Designing a minibinder for a bacterial DUF86 domain-containing protein

The target, a DUF86 domain-containing protein or one domain of it, has this sequence: MKSIQKKILTVEERIKRLKHLAQTLNSFEAYVSSARDKDVAERNIQVAIESCLDIGKILIAIHHLKEPSDNKGVFMVLAESGIIETALLKFLIPMAGTRNVLVHGYDRIDDALIYGIIQKHLPDFEQFIEQVRSHESLDGE

The starting binder, 83 residues long, has this one: MTRYERLVEELREILGESDPTDFLELLIMTSDNFEEAFDRVLEALDRFAEENPELAEILDNPETRERIERIKKGLAAEVGEDQ

Co-folded model of the target and the binder:
Amino acid sequence: MKSIQKKILTVEERIKRLKHLAQTLNSFEAYVSSARDKDVAERNIQVAIESCLDIGKILIAIHHLKEPSDNKGVFMVLAESGIIETALLKFLIPMAGTRNVLVHGYDRIDDALIYGIIQKHLPDFEQFIEQVRSHESLDGE
Amino acid sequence: MTRYERLVEELREILGESDPTDFLELLIMTSDNFEEAFDRVLEALDRFAEENPELAEILDNPETRERIERIKKGLAAEVGEDQ
């Protein structure tokens, strides 16, 4: 599926940028002090989760799966159908609920959340993509 | 069930299924330990109250404050620590 492949590449590219950022950051305070790093993190996370939602909606349509009532339901349907593991839902569901609040700000609580995502949960995005690629028999691992 | 998961469930009971609750869940799962998670939750609740009058009414209610304190004490007691 060419449209799914394009969105997969988008997620992979944004996660690559976020991993580079995470590797260059020495501390939470370094992150808080850099408006540029905050812009990079927020924008790339937002694009990554939106692209994952788009992939899920395409898969639901292609496989004629149960139509979800909201964005959280997109990931739930994928897990129920065996496209992704249930363990990914712990991260993906609240990300789907909060994607619009991942905005640039000076609030330390927002910074803590974003910093924690790039430090701890980039693998969750990667596992989502790996499982989709495997289920759809797409190029890659 | 972990203390983090129980904290999320208690917050859902107070706030309902909502964007604030999703944000709090992410805060909890991105924290390094339970004390940090709880402190971040309290700070976020203060922000939500400042931003949303309906949440302010819920969160400034003395009964809600007592419930939050009991949640902290109850979940801390699960590791053998008291008051």

The site is mostly helical. The binder's second helix lies across a largely nonpolar surface that includes target F91, P94, M95, T98, V101, I109, L113, G116 and I117. Around it, target K72, K90 and K120 pair with acidic binder residues, while target D107 and D110 meet an arginine from the binder's third helix.

None of these binders has been made or tested; all structures and outcomes are computed. Each mutant is built on, and compared with, the best design so far, which we call the working design.

Take binder edits E17R, F23Y, L26K and E43I together: is their effect on predicted affinity enhancing, neutral or detrimental? Severely detrimental. Beforehand, binder L26 sits among target F91, P94, M95, T98 and L113, binder F23 and E43 both touch target I109, and loop residue E17 grazes target K72. Afterward, the binder cannot be placed reliably. Burying a lysine's charge at position 26 could be costly, but with four simultaneous edits we cannot assign blame.

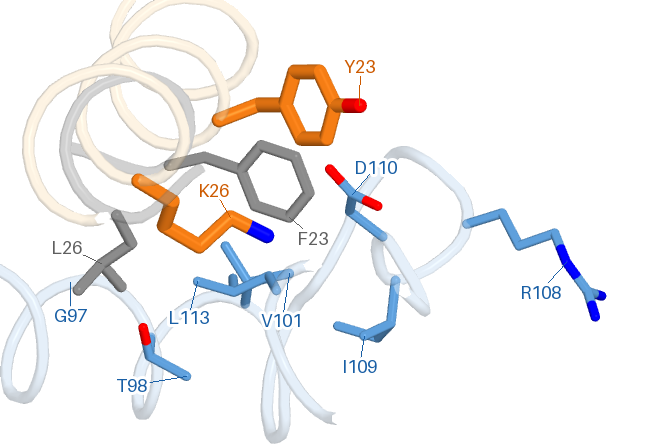
Binder edits L26K and F23Y are shown near target T98, V101, I109 and L113, with old side chains gray, new ones orange and target residues blue. Throughout, dashed lines are the polar contacts of just the one model drawn; the text goes by what most predictions agree on, which may be fewer bonds.

Can the F23I mutant out-bind the working design? No, it is predicted to fall far short. The second-helix phenylalanine rests against target V101, I109 and L113, and with isoleucine no dependable binding arrangement emerges. Isoleucine is hydrophobic too, but it is shorter and branches near the backbone, so it probably cannot cover the surface that a flat ring does.

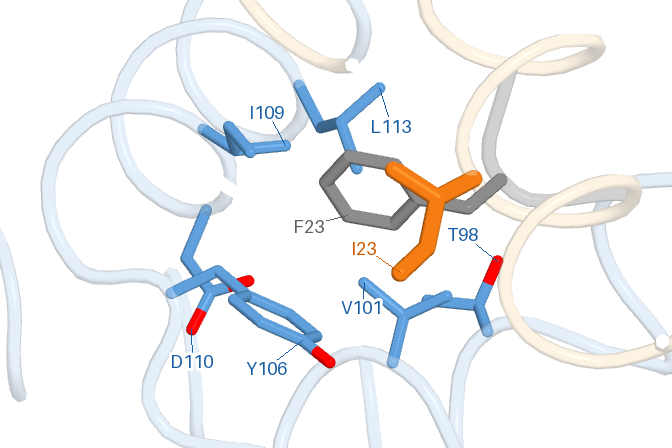
Binder edit F23I is shown with target V101, I109 and L113.

Would E43F disrupt binding to the target? Yes, modelled binding is badly disrupted. From the binder's third helix, E43 leans on target I109. A phenylalanine might seem a natural partner for isoleucine, yet the mutant's position on the target becomes uncertain. Perhaps this edge accommodates a flexible, water-loving side chain more easily than a rigid ring.

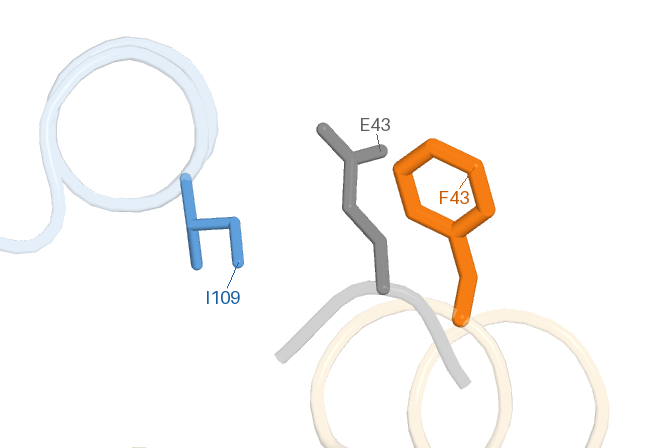
Binder edit E43F appears beside target I109.

How would you classify R47K: enhancing, neutral or detrimental? Neutral in the prediction, so the arginine stays. In the third helix, R47 forms salt bridges with target D107 and D110, whereas lysine lies against target Y106. The new contact may offset the lost bridges, or those bridges may contribute little because water competes for them.

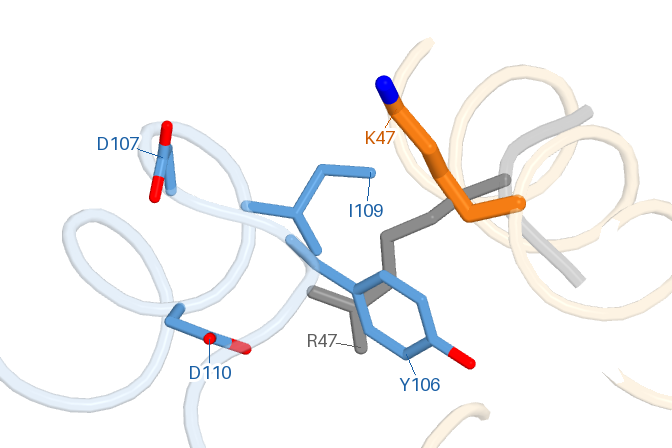
Binder edit R47K is drawn with target Y106, D107 and D110.

Can E17L bind more tightly than the working design? No, its computed binding is far weaker. The loop glutamate only brushes target K72, yet leucine leaves no trustworthy model of the complex. Losing a negative charge near lysine may matter, but so faint a contact does not explain so large an effect.

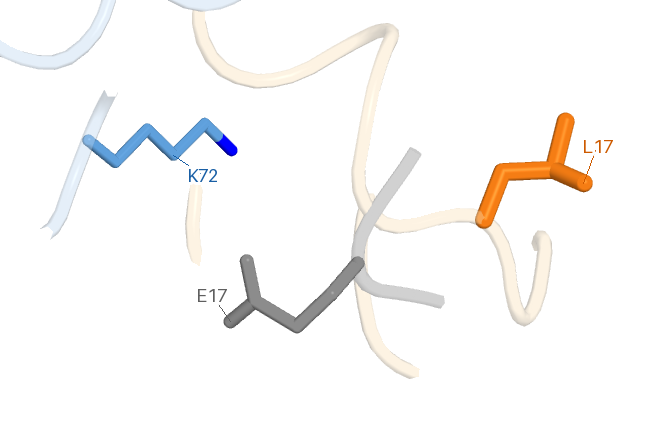
Binder edit E17L is laid onto the earlier design's pose, near target K72.

Would D22Q disrupt binding? Yes, predicted binding is weakened. In the second helix, D22 makes a salt bridge with target K72 and touches target P94, G97 and T98. Glutamine contacts target I93, P94 and G97 and hydrogen-bonds to the G97 backbone, but the bridge is gone. The new bond apparently does not repay the loss of the charge pair.

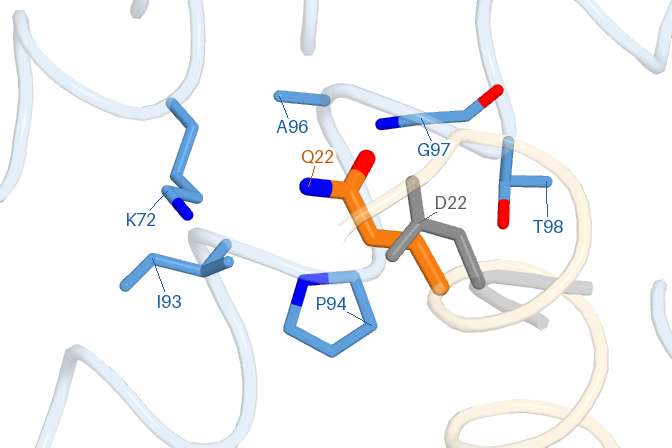
Binder edit D22Q is shown among target K72, I93, P94, G97 and T98.

Is L26F enhancing, neutral or detrimental to modelled affinity? Strongly detrimental. This second-helix leucine nestles among target F91, P94, M95, T98 and L113, while the phenylalanine mutant finds no convincing fit. Both side chains are nonpolar, which suggests that the trouble is the ring's size and shape.

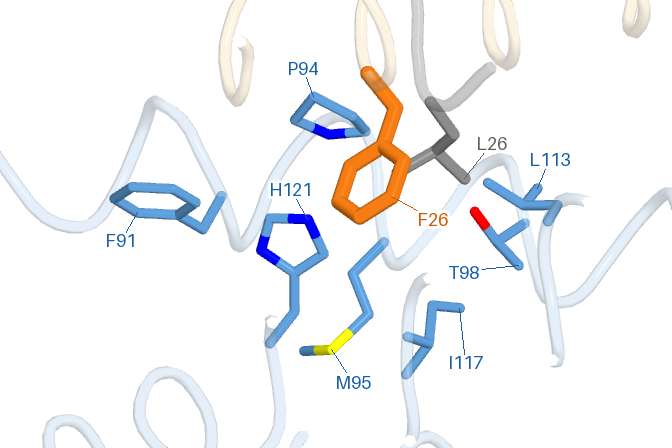
Binder edit L26F is shown with target F91, P94, M95, T98 and L113.

Can L27Y, one residue along, out-bind the working design? No, it falls far behind in the prediction. The leucine lies against target I109 and L113; with tyrosine, the binder's placement is in doubt. A longer side chain with a polar tip may be hard to accommodate against those aliphatic partners.

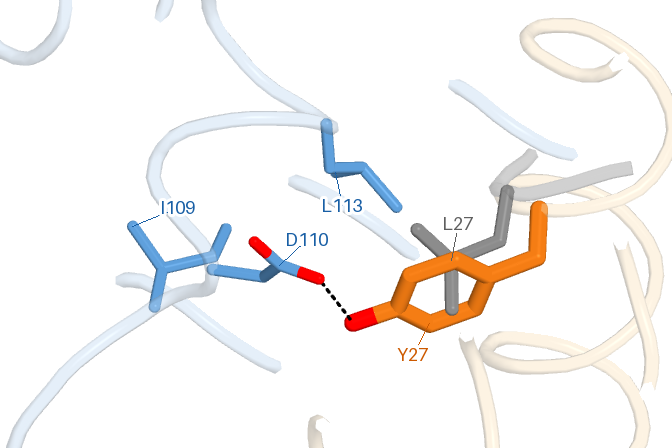
Binder edit L27Y appears with target I109, D110 and L113.

Would E25Q disrupt binding to the target? No, it enhances predicted binding and enters the working design. The second-helix glutamate touches target P94. Glutamine keeps that contact and adds a hydrogen bond to the backbone of target K90, plausibly because its amide can donate a hydrogen where a carboxylate cannot. Binder M29 also gains packing and a backbone hydrogen bond with target H121, so the benefit may extend along the helix.

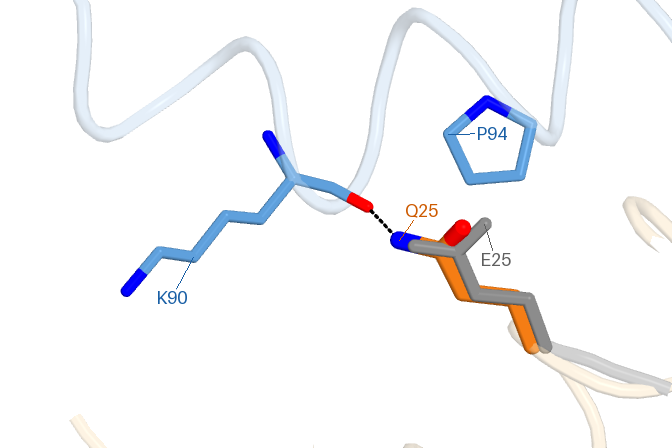
Binder edit E25Q is drawn beside target K90 and P94.

Does S31M raise, preserve or lower the expected affinity? It lowers it sharply. Just past the second helix, binder S31 makes a backbone hydrogen bond to target K120, and the methionine mutant has no reliable bound position. A backbone bond need not depend on the side chain, so the cause is unclear, though the loop's shape may require a small residue.

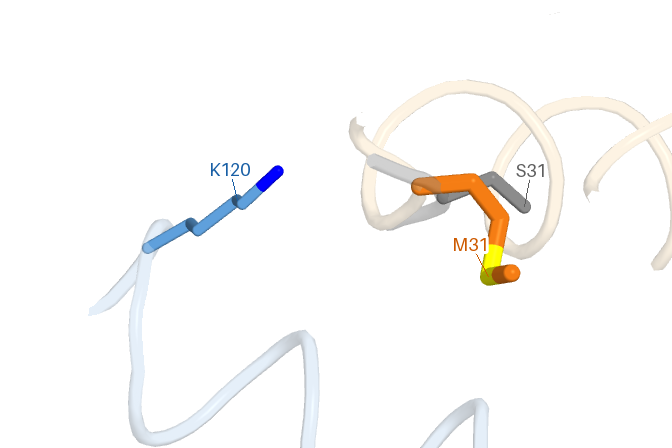
Binder edit S31M is shown near target K120.

Can the D32L mutant out-bind the working design? No, it is predicted to fall short. The loop aspartate forms a salt bridge with target K120, whereas leucine makes no lasting contact with the target. Binder F23 picks up contact with target I109, but that seems too little to replace the charge pair.

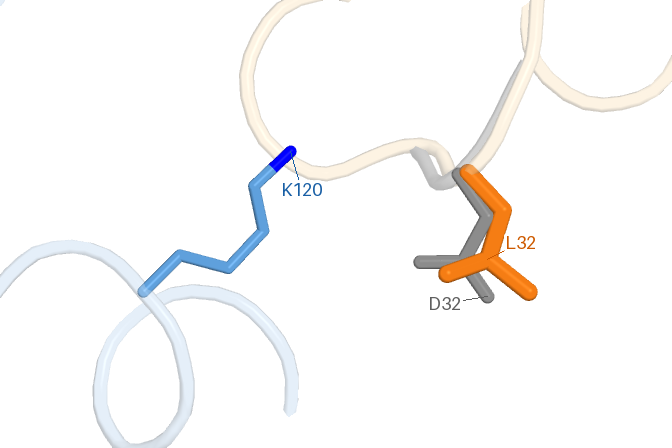
Binder edit D32L appears with target K120.

Would T30W interfere with binding? Yes, modelled binding suffers greatly. At the end of the second helix, T30 sits against target G116 and I117; tryptophan yields no credible complex. Glycine has no side chain and lets a neighboring helix come very close, which probably leaves no room for a double ring.

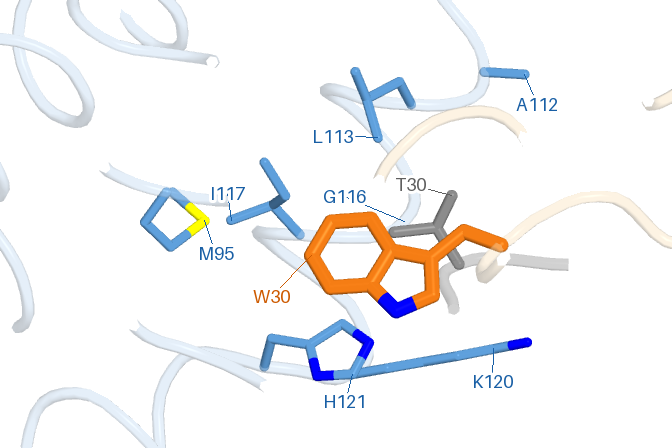
Binder edit T30W is drawn with target L113, G116, I117 and K120.

Where would you put L27I: enhancing, neutral or detrimental? Highly detrimental to predicted affinity. Leucine's contacts with target I109 and L113 give way to an unresolved interface, although the edit merely moves a branch toward the backbone. Isoleucine packs differently and favors helices less. With tyrosine also faring badly, we can infer that this position is particular about shape.

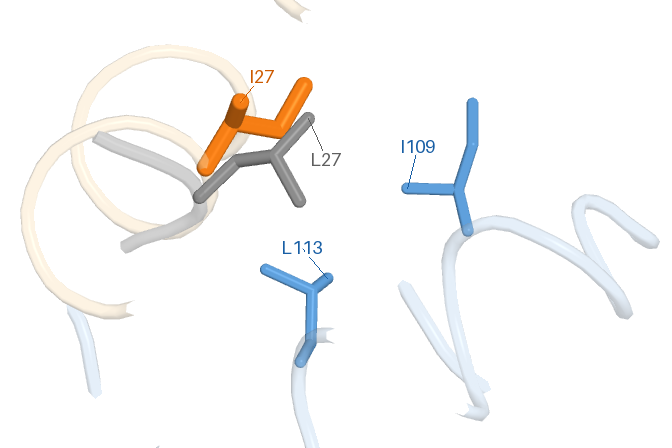
Binder edit L27I is shown beside target I109 and L113.

Can M29E bind better than the working design? No, it is computed to bind far worse. The second-helix methionine touches target K90, F91 and H121 and makes a backbone hydrogen bond to H121. With glutamate, the binder cannot be positioned with any certainty. Despite the nearby lysine, a charge is probably a poor substitute for a pliable nonpolar chain against the target's rings.

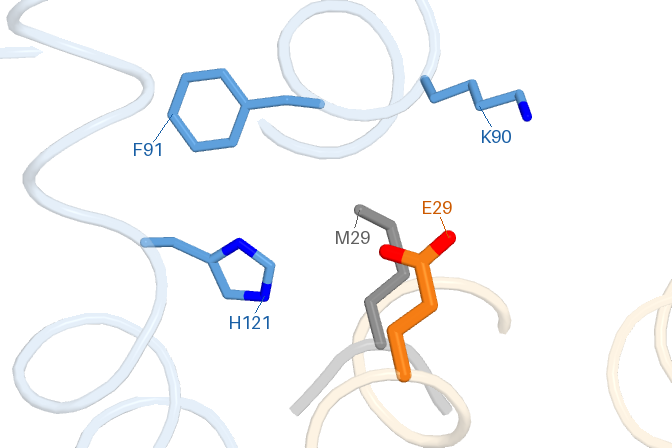
Binder edit M29E appears among target K90, F91 and H121.

Would D19E disrupt binding? No, it improves predicted binding and joins E25Q in the working design. Near the start of the second helix, aspartate scarcely reaches target G97, while glutamate rests on target T98. The extra methylene presumably supplies reach without changing the charge. Contacts also shift at target I109, which gains binder F23 and R47 and loses binder L27 and R40, so a small resettling may contribute.

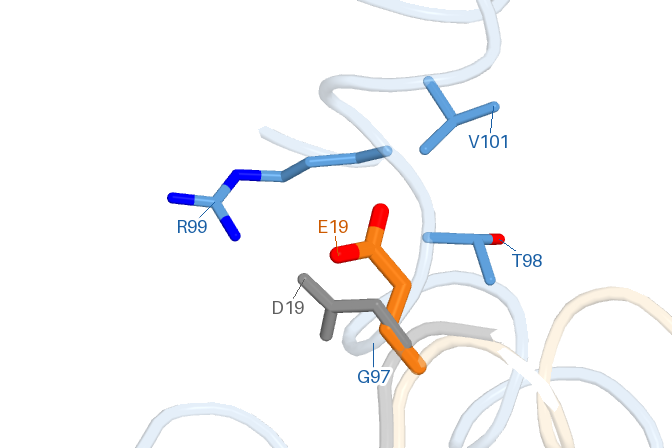
Binder edit D19E is drawn with target G97, T98, R99 and V101.

Is T30S enhancing, neutral or detrimental? Neutral for computed affinity, so the working design is unchanged. Threonine touches target G116 and I117, while serine, lacking the methyl group, keeps only G116. Elsewhere, binder L27 and R40 regain target I109, R40 reaches target A112, and binder R47 loses I109. These gains and losses may roughly cancel.

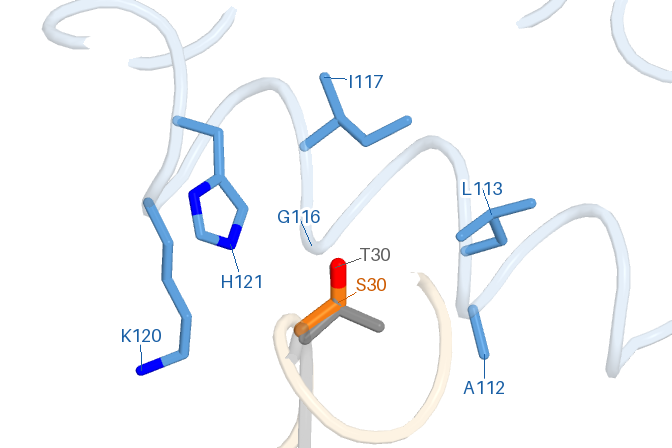
Binder edit T30S is shown with target A112, G116 and I117.

Can a mutant combining S18G, F23Y, T30S and E81D out-bind the working design? Yes, it is predicted to, and all four edits are carried forward. Binder Y23 keeps the ring's contacts with target V101, I109 and L113 and adds hydrogen bonds to the side chain and backbone of target D110. Binder residue 30 again keeps target G116 and loses I117. In the binder's loops, residue 18 still only skims target K72, and residue 81 has no persistent contact before or after.

The tyrosine hydroxyl is an attractive explanation, especially as T30S alone is neutral, but no mutant isolates it. F23Y also appears in our first, much poorer mutant, which shows how little a combination tells us about any one member.

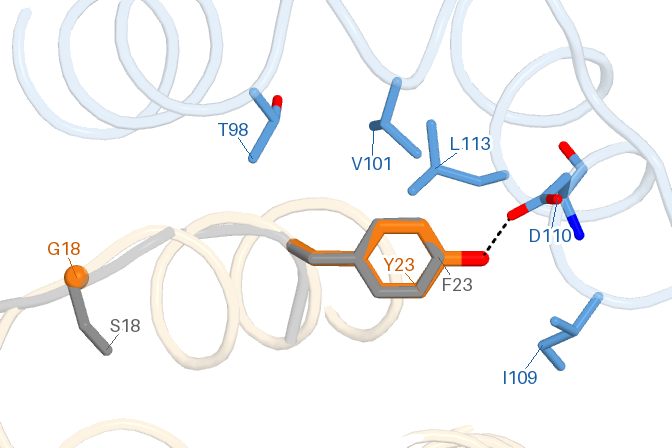
Binder edits F23Y and S18G are shown with target V101, I109, D110 and L113.

Would L55I disrupt binding to the target? No, modelled binding looks undisturbed, and without a gain the edit is not kept. Neither side chain engages the target from this position in the fourth helix, which likely explains the tie. Elsewhere, binder D22 gains contact with target G97 and binder E43 approaches the like charge of target D107, with no evident net effect.

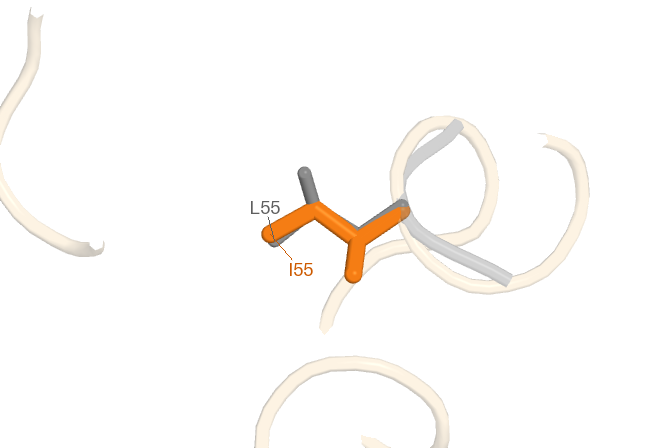
Binder edit L55I is shown with no target residue close enough to draw.

Are D22N, L26S, S30Q and Q83Y together enhancing, neutral or detrimental? Very detrimental to predicted affinity, so none is kept. Beforehand, binder D22 pairs with target K72 and touches P94, binder L26 fills the patch around target M95, binder S30 meets target G116, and binder Q83 has no stable partner. The mutant has no dependable placement. Removing a charge, shrinking a buried leucine and lengthening the side chain opposite glycine could each hurt, and we cannot separate them.

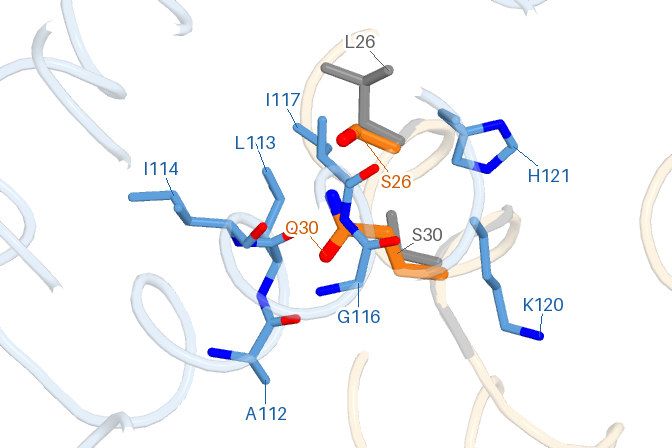
Binder edits S30Q and L26S are laid onto the earlier design's pose, with target L113, G116, I117 and K120.

The best design overall carries S18G, D19E, F23Y, E25Q, T30S and E81D. Its interface is modelled with confidence, and it is predicted to bind far better than the starting binder.

Its sequence is: MTRYERLVEELREILGEGEPTDYLQLLIMSSDNFEEAFDRVLEALDRFAEENPELAEILDNPETRERIERIKKGLAAEVGDDQ

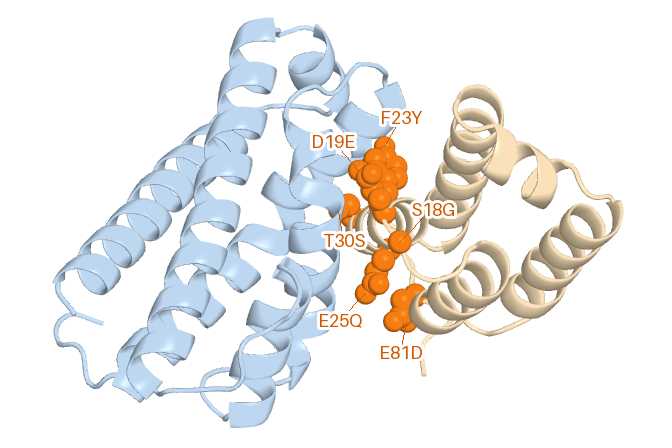
The whole final complex is shown with the target pale blue, the binder pale orange and the side chains that differ from the start as orange spheres.

So what does this target want from a binder? The predictions favor a closely fitted second helix: leucines at binder positions 26 and 27, methionine at 29 against target F91 and H121, and a small serine or threonine at 30 opposite target G116. At binder position 23 they favor an aromatic ring, with tyrosine able to reach target D110, although its individual benefit is unproven.

Around that core, they favor acidic residues at binder positions 22 and 32 facing target K72 and K120, an amide at 25 for the backbone of target K90, and glutamate at 19 to reach target T98. Binder position 47 accepts arginine or lysine. They disfavor bulkier or differently branched side chains in place of the core leucines, a large residue at 30, a negative charge at 29, and the hydrophobic replacements tried at binder positions 17, 31, 32 and 43. The predicted gains come with modest edits that preserve the core and add contacts at its edges.